# Refining a minibinder against a Thermotoga rubrerythrin-domain protein

The surface covered by this binder lies mainly along two helices of a rubrerythrin diiron-binding domain-containing protein from Thermotoga. One offers acidic and aromatic side chains, while the other, near the C-terminus, mixes basic and hydrophobic ones.

Target sequence: MSMFSAKELLNIAVRVEKEGEEFYRKIAERFTQPDIKEFFSYMSRQEAEHARTFEKIGEEVGAKEETYLDMEDTEEYLKSFVEGKFFPSPEVMERYLKEKSVEEAIDFSISVEKETIIFYYEILELLKNEKARSLVKGIIEQEKQHVVKLLRIKGMIT

Starting minibinder, 85 residues: MFPEAKLLKHVKKKAKEWGFSKEEEKELGKFVVISYLSKVDFPDEELDKLSEEEAEEVVDELLEEAVERGGKRFREKRKAAEAAQ

The predicted pose of the binder on its target:
Amino acid sequence: MSMFSAKELLNIAVRVEKEGEEFYRKIAERFTQPDIKEFFSYMSRQEAEHARTFEKIGEEVGAKEETYLDMEDTEEYLKSFVEGKFFPSPEVMERYLKEKSVEEAIDFSISVEKETIIFYYEILELLKNEKARSLVKGIIEQEKQHVVKLLRIKGMIT
Amino acid sequence: MFPEAKLLKHVKKKAKEWGFSKEEEKELGKFVVISYLSKVDFPDEELDKLSEEEAEEVVDELLEEAVERGGKRFREKRKAAEAAQ
């Protein structure tokens, strides 16, 4: 059994996506190249849509879905995601972006996207509601496309 | 498959027609690819659905934006090439 309910994990996913929206918005604000700004603005808007989708999933899963504590290593693994910060604090983010190139911002973004994908696969493993599972699968595919796009842009600028 | 290969083929063709240098072609190509990736959620799937003519039309639209935002030299060079036709 898991120590986290599906609803608790979905609430954490909403927070992660809202932090991602802010993260990409700040990157877009940092750079002046119009195509780079527009790309990170697009990423920010997608993270905002994902936050709304996770909120909807949480409402649909409701009070009836139970998740029990799992006595396996999975619980300790999930704790590392839940208790760790996915995105840097605003102060750390501000200092980080102050002197970083577009390529360095892309590299950092790829790292964060991969962490998010791993976490959402764990949520998927715990969900039983088929509609909720389908929506999470869709978000995972969009997050994978974020990594693909970041890698392709990186190849263009190096 | 990734979209920049298909997109860059047409960028190269148009840049040659307009007389842009290799450096200018690269600038246009970067703009076109990055702009496409900002507009399409699943670029490989979307591009696979398009005929070659339809994909060229997408690139033509993005090139228009790239030339307009790439500065005075891009706009003037294209106008001169088009006038010579």

All structures and outcomes described here come from computation, not from measurement. Each candidate is built on the running best, initially the starting design, and compared with it. Mutations are always in the binder, and target residues are marked as such.

## 1. Glu4→Leu

Glu4, in the binder's first helix, rests against target Arg152. With leucine in its place, predicted binding is much weaker.

The candidate has no reliable placement on the target, so its contacts cannot be read. Losing a negative charge beside the arginine is a plausible cause.

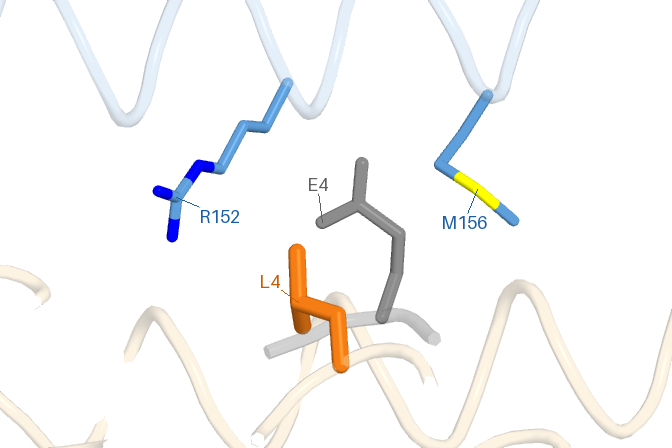
Glu4→Leu laid onto the earlier pose near target Arg152 and Met156, with the old side chain gray, the new one orange and target residues blue. In every panel, a dashed line is a polar contact in that particular model; the text counts only contacts that most of the models share.

## 2. Leu37→Val + Asp44→Asn

Leu37, in helix 2, lies against target Lys149 and Ile153 and hydrogen-bonds to that lysine through its backbone. The loop residue Asp44 forms a salt bridge with target Arg152. The predicted effect of changing both is strongly negative.

No dependable complex emerges. Valine is shorter and less suited to helices, and asparagine lacks the charge, so either could be responsible.

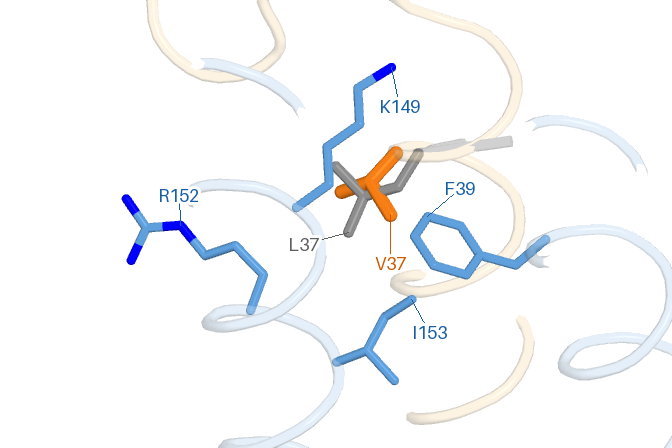
Leu37→Val beside target Phe39, Lys149, Arg152 and Ile153.

## 3. Val33→Leu + Asp41→Glu

Val33, in helix 2, touches target Met156, while Asp41, in the following loop, hydrogen-bonds to target Tyr42 and Gln46. Each mutation adds just one carbon. The modelled interface deteriorates sharply.

The binder's position becomes uncertain. Both mutations preserve chemical character, which suggests that length or shape matters at one site or both.

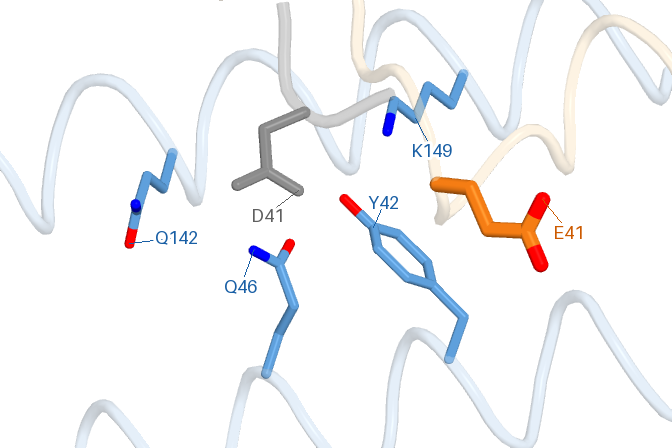
Asp41→Glu superimposed on the earlier pose, with target Tyr42, Gln46, Gln142 and Lys149.

## 4. Pro3→Ser + Lys30→Arg + Val40→Gly + Arg69→Val

Pro3, near the N-terminus, contacts target Arg152, and Lys30 in helix 2 meets target Met156. The loop backbone at Val40 hydrogen-bonds to target Lys149, and Arg69 in helix 4 leans on target Pro34. Predicted binding is far weaker for this candidate.

Arg30 keeps its predecessor's contact and adds a salt bridge to target Asp35, and Gly40 retains the backbone bond. However, Ser3 disengages, Val69 only grazes target Pro34, and binder Asp41 loses its hydrogen bonds. Glycine may loosen the loop that holds Asp41, though its effect is not isolated.

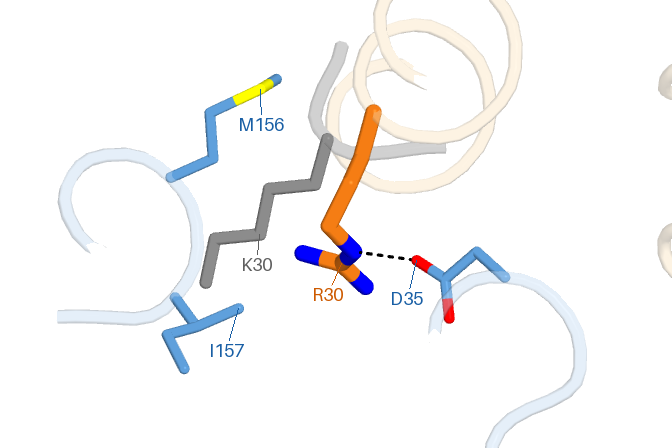
Lys30→Arg near target Asp35, Met156 and Ile157.

## 5. Pro3→Ile + Glu4→Asp + Lys30→Glu + Asp41→Gln

Pro3 and Glu4 both touch target Arg152, Lys30 lies on target Met156, and Asp41 bonds to target Tyr42 and Gln46. Together the mutations have a large negative predicted effect.

Without a trustworthy bound structure, the cause stays open. Disturbed hydrogen bonding at position 41 and charge reversal at position 30 are both possibilities.

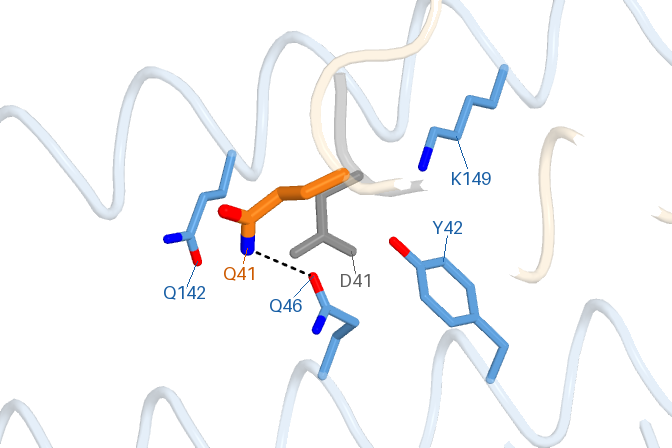
Asp41→Gln among target Tyr42, Gln46, Gln142 and Lys149.

## 6. Leu37→Ala + Ser38→Gly

These neighbors in helix 2 span the two target helices: Leu37 meets target Lys149 and Ile153, and Ser38 meets target Glu38. When both are trimmed, the modelled interface deteriorates severely.

The binder no longer docks convincingly. Alanine probably gives up hydrophobic contact, and glycine may destabilize the helix.

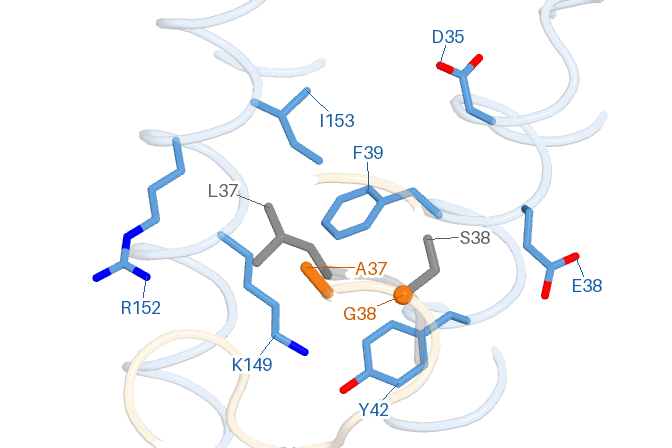
Leu37→Ala + Ser38→Gly overlaid on the earlier pose, facing target Glu38, Phe39, Lys149 and Ile153.

## 7. Phe2→His + Ser38→Lys

Phe2, in the N-terminal loop, sits against target Arg152, and Ser38 against target Glu38. The candidate's predicted binding is much weaker.

Lysine might be expected to pair with the glutamate, yet no well-defined complex forms. It may be too large for this site, although the more polar ring at position 2 could also contribute.

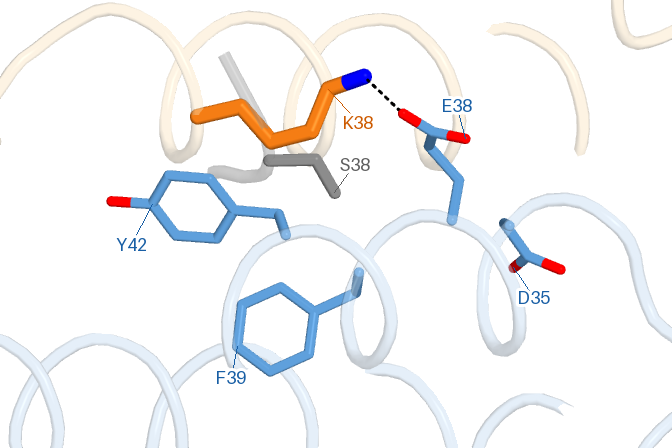
Ser38→Lys alongside target Asp35, Glu38, Phe39 and Tyr42.

## 8. Phe42→Ser

Phe42, in the loop after helix 2, lies against target Glu141 and Gln145. With serine there, predicted binding is stronger, and this candidate becomes the running best.

Ser42 only brushes target Gln145, and binder Asp41 loses its bond to target Gln46. Elsewhere, binder Lys39 and Arg69 gain salt bridges to target Glu38, although binder Glu65 also approaches that like charge. The benefit may come from the binder settling differently, more than from serine's own contact.

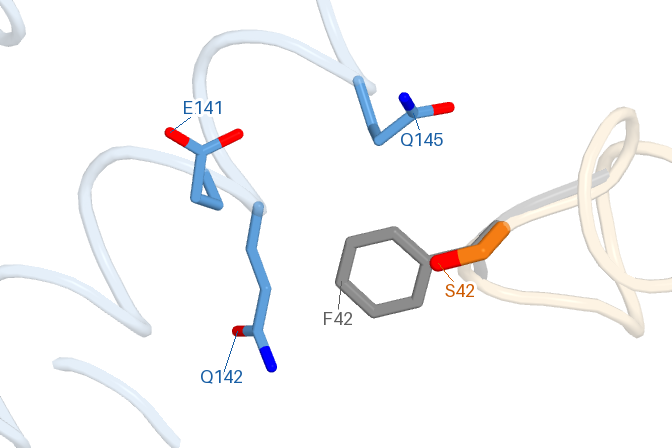
Phe42→Ser next to target Glu141, Gln142 and Gln145.

## 9. Val33→Leu + Leu37→Glu

In the new running best, Val33 still contacts target Met156, and Leu37 target Lys149 and Ile153. The predicted effect of this pair is negative.

Leu33 stays on target Met156. Glu37 keeps the backbone bond, touches target Phe39 and forms salt bridges with target Lys149 and Arg152, but leaves target Ile153. Salt bridges from binder Glu4 to target Arg152 and from binder Arg69 to target Glu38 disappear. The new ion pairs may not repay those losses and the cost of placing a charge in a partly hydrophobic site.

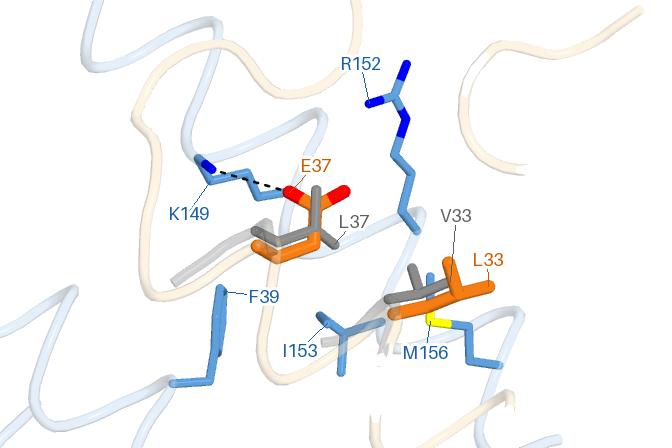
Val33→Leu + Leu37→Glu with target Phe39, Lys149, Arg152, Ile153 and Met156.

## 10. Leu37→Phe + Ser38→Ala

Leu37, on target Lys149 and Ile153, becomes aromatic, while Ser38, on target Glu38, loses its hydroxyl. The modelled interface improves, and both mutations join Ser42 in the running best.

Phe37 preserves leucine's contacts and backbone bond while also reaching target Phe39 and Arg152. Ala38 nestles against target Glu38 and Phe39. Binder Lys30 now touches target Ile157, and binder Asp41 gains a backbone hydrogen bond to target Lys149. Fuller nonpolar packing around target Phe39 is a likely explanation, but neither mutation can be credited alone.

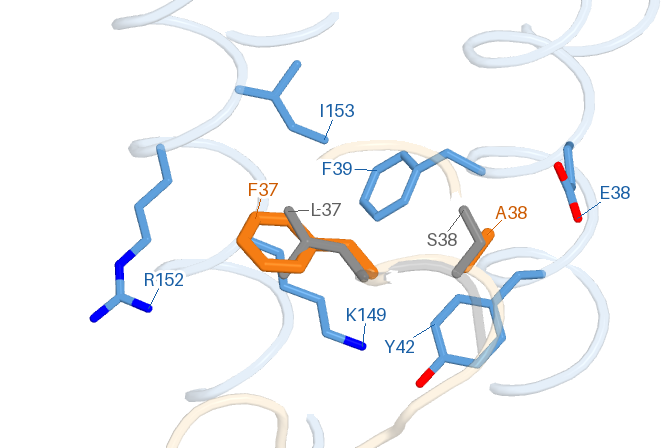
Leu37→Phe + Ser38→Ala opposite target Glu38, Phe39, Tyr42, Lys149, Arg152 and Ile153.

## 11. Ala38→Leu

Ala38 sets its methyl group against target Glu38 and Phe39. Enlarging it to leucine makes predicted binding far weaker.

No credible binding arrangement remains. Because this mutation stands alone and keeps the site nonpolar, crowding is the likeliest reason.

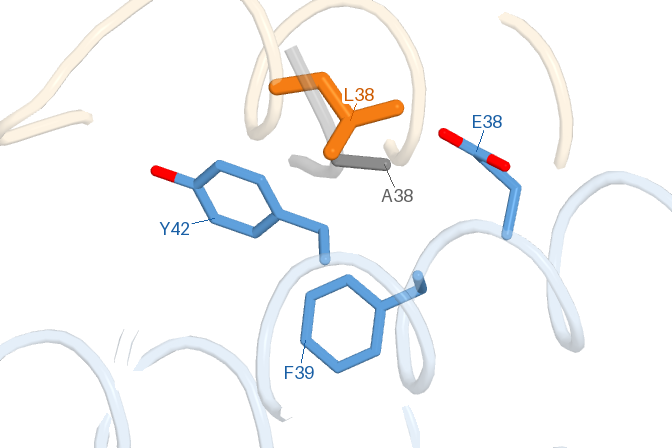
Ala38→Leu beside target Glu38, Phe39 and Tyr42.

## 12. Glu4→Asp + Lys26→Thr + Ile34→Met + Arg69→Lys

Glu4 forms a salt bridge with target Arg152. In helix 2, Lys26 skims target Met156, and Ile34 contacts target Asp35, Phe39 and Ile153. Arg69 touches target Pro34 and pairs with target Glu38. The combined predicted effect is strongly negative.

Met34 keeps isoleucine's contacts and adds target Ile36, but Asp4 and Thr26 make no lasting contact, and Lys69 merely grazes target Pro34. Binder Ala38 trades target Phe39 for target Tyr42. The lost salt bridges may contribute: keeping a charge does not guarantee keeping its reach.

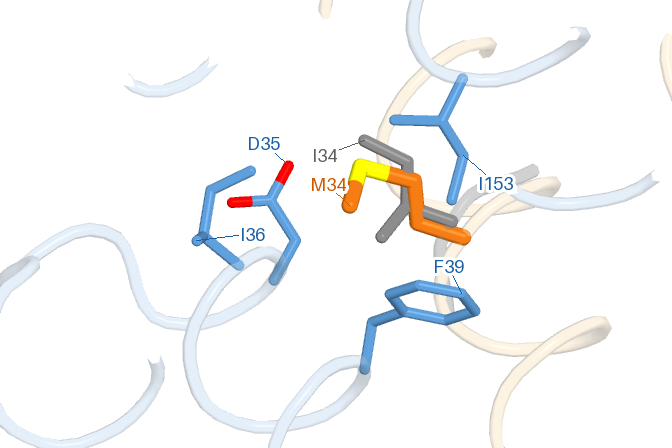
Ile34→Met among target Asp35, Ile36, Phe39 and Ile153.

## 13. Glu4→Tyr + Lys26→Asn + Phe37→Asp + Lys39→Tyr

Glu4 pairs with target Arg152, and Lys39, in helix 2, with target Glu38. Lys26 lightly touches target Met156, and Phe37 sits among target Phe39, Lys149, Arg152 and Ile153. With all four replaced, the modelled interface deteriorates greatly.

The binding geometry is unresolved. Removing salt-bridging charges while putting an acid in the hydrophobic center probably costs too much at once.

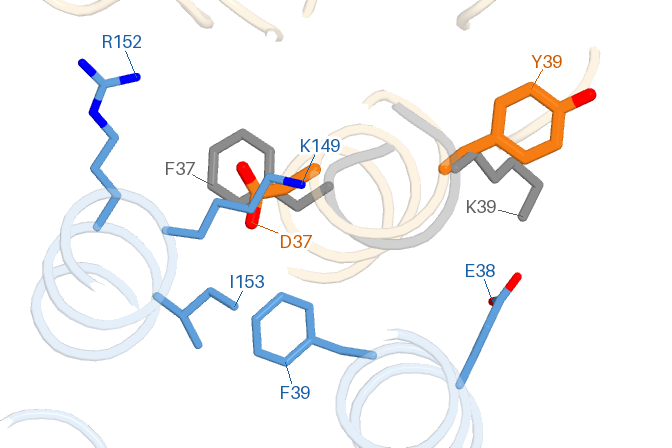
Phe37→Asp + Lys39→Tyr placed on the earlier pose, with target Glu38, Phe39, Lys149, Arg152 and Ile153.

## 14. Val33→Leu

Val33 contacts target Met156, and this time it changes alone. Predicted binding is weaker.

Leu33 still meets the methionine, as binder Ile34 and Phe37 now do too, while binder Lys30 loses target Ile157. These contacts do not clearly explain the result, but the mutation may also have contributed to the declines in candidates 3 and 9.

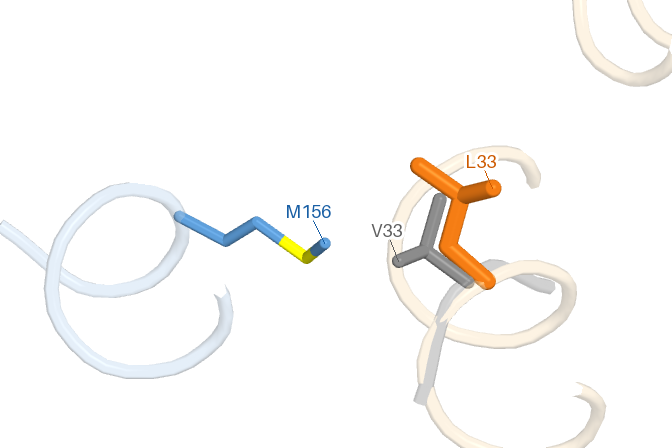
Val33→Leu next to target Met156.

## 15. Ala38→Leu + Arg69→Ser

Ala38 adjoins target Glu38 and Phe39, while Arg69 touches target Pro34 and forms a salt bridge with target Glu38. A large negative predicted effect follows.

The binder finds no settled position. Leu38 alone did the same in candidate 11, so crowding is again a sufficient explanation, and shortening residue 69 does not rescue it.

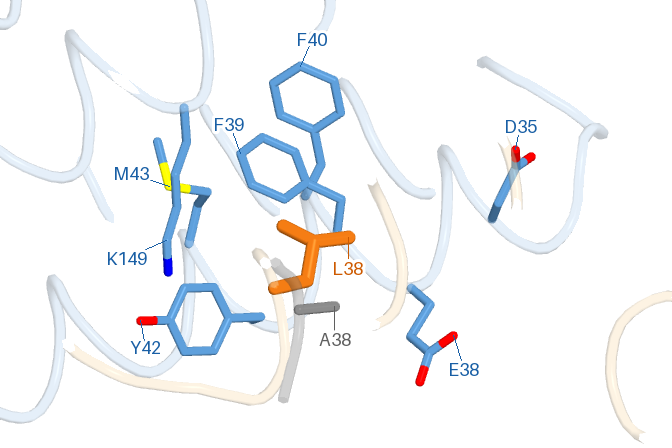
Ala38→Leu overlaid on the earlier pose, near target Asp35, Glu38, Phe39 and Tyr42.

## 16. Phe37→Leu + Ser42→Phe + Arg69→Asp + Arg73→Tyr

Phe37, which contacts target Phe39, Lys149, Arg152 and Ile153, and Ser42, which brushes target Gln145, revert to their starting identities. In helix 4, Arg69 engages target Pro34 and Glu38, whereas Arg73 has no stable partner on the target. Predicted binding is stronger, and all four mutations pass into the running best.

Tyr73 rests on target Gln33 and Pro34. Leu37 holds phenylalanine's contacts except target Arg152, and Phe42 meets target Gln145 and Lys149. Binder Lys30 hydrogen-bonds to the backbone of target Met156, and binder Ile34 gains target Ile36 and Met156. On the other hand, Asp69 sits near the like charge of target Glu38, and binder Glu4 loses its salt bridge.

Aromatic rings stack well on proline, so Tyr73 may help outweigh these costs, but no candidate isolates it.

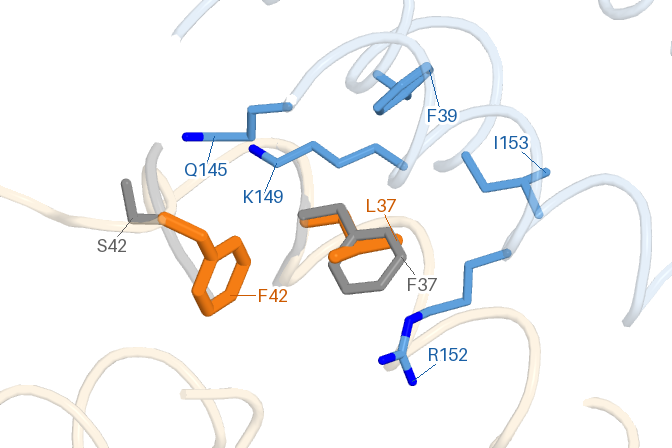
Phe37→Leu + Ser42→Phe with target Phe39, Gln145, Lys149, Arg152 and Ile153.

## 17. Lys39→Glu

Lys39 forms a salt bridge with target Glu38. On reversing its charge, the modelled interface deteriorates drastically.

The complex cannot be placed with confidence. Attraction has probably turned into repulsion, perhaps made worse by binder Asp69 near the same glutamate.

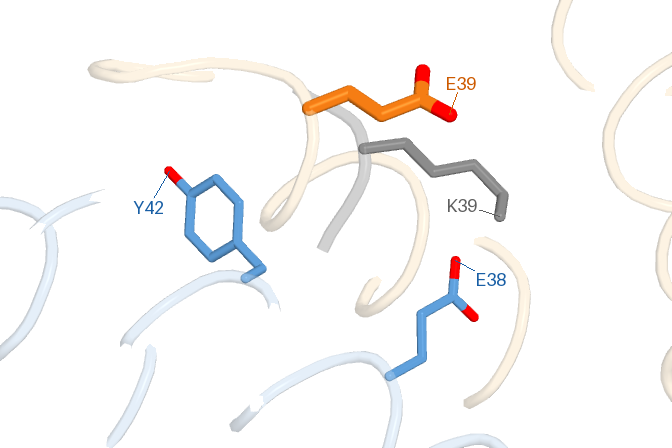
Lys39→Glu superimposed on the earlier pose beside target Glu38 and Tyr42.

## The resulting design and the target's preferences

Candidate 16 is the overall best, with a confidently modelled interface and far stronger predicted binding than the start. Its net changes are Ser38→Ala + Arg69→Asp + Arg73→Tyr.

Final sequence: MFPEAKLLKHVKKKAKEWGFSKEEEKELGKFVVISYLAKVDFPDEELDKLSEEEAEEVVDELLEEAVEDGGKYFREKRKAAEAAQ

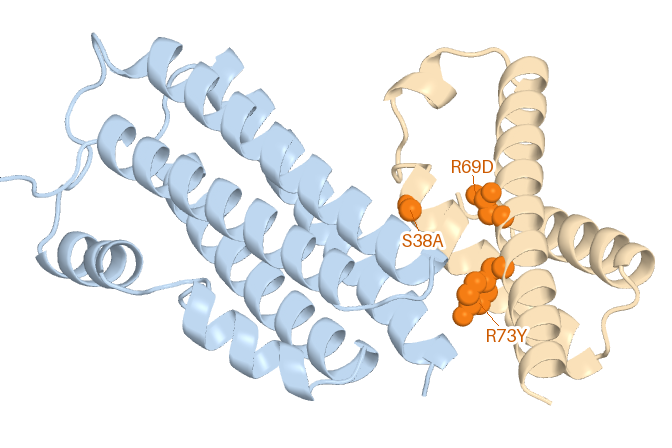
The whole final complex, with the target pale blue, the binder pale orange and side chains that differ from the start as orange spheres.

The predictions favor a hydrophobic face on binder helix 2, where Val33, Ile34 and residue 37 cover target Phe39, Ile153 and Met156. Valine is preferred to leucine at position 33. Leucine and phenylalanine both serve at 37, while smaller or acidic residues appear there only in unfavorable combinations. Position 38 is best kept small, with alanine fitting and leucine strongly disfavored.

Around this core, they favor a positive charge at binder position 39 facing target Glu38, backbone hydrogen bonds from positions 37 and 40 to target Lys149, and Asp41 bonded to target Tyr42. At the edges, the best design sets Phe2 on target Arg152 and Tyr73 on target Pro34, though neither is tested alone. The preference at binder position 42 may depend on context, and Asp69 may simply be tolerated.

The changes to avoid, according to these predictions, are bulk at binder position 38, an acid at 39 and leucine in place of Glu4. Extra salt bridges deserve caution when they come at the expense of existing packing or hydrogen bonds.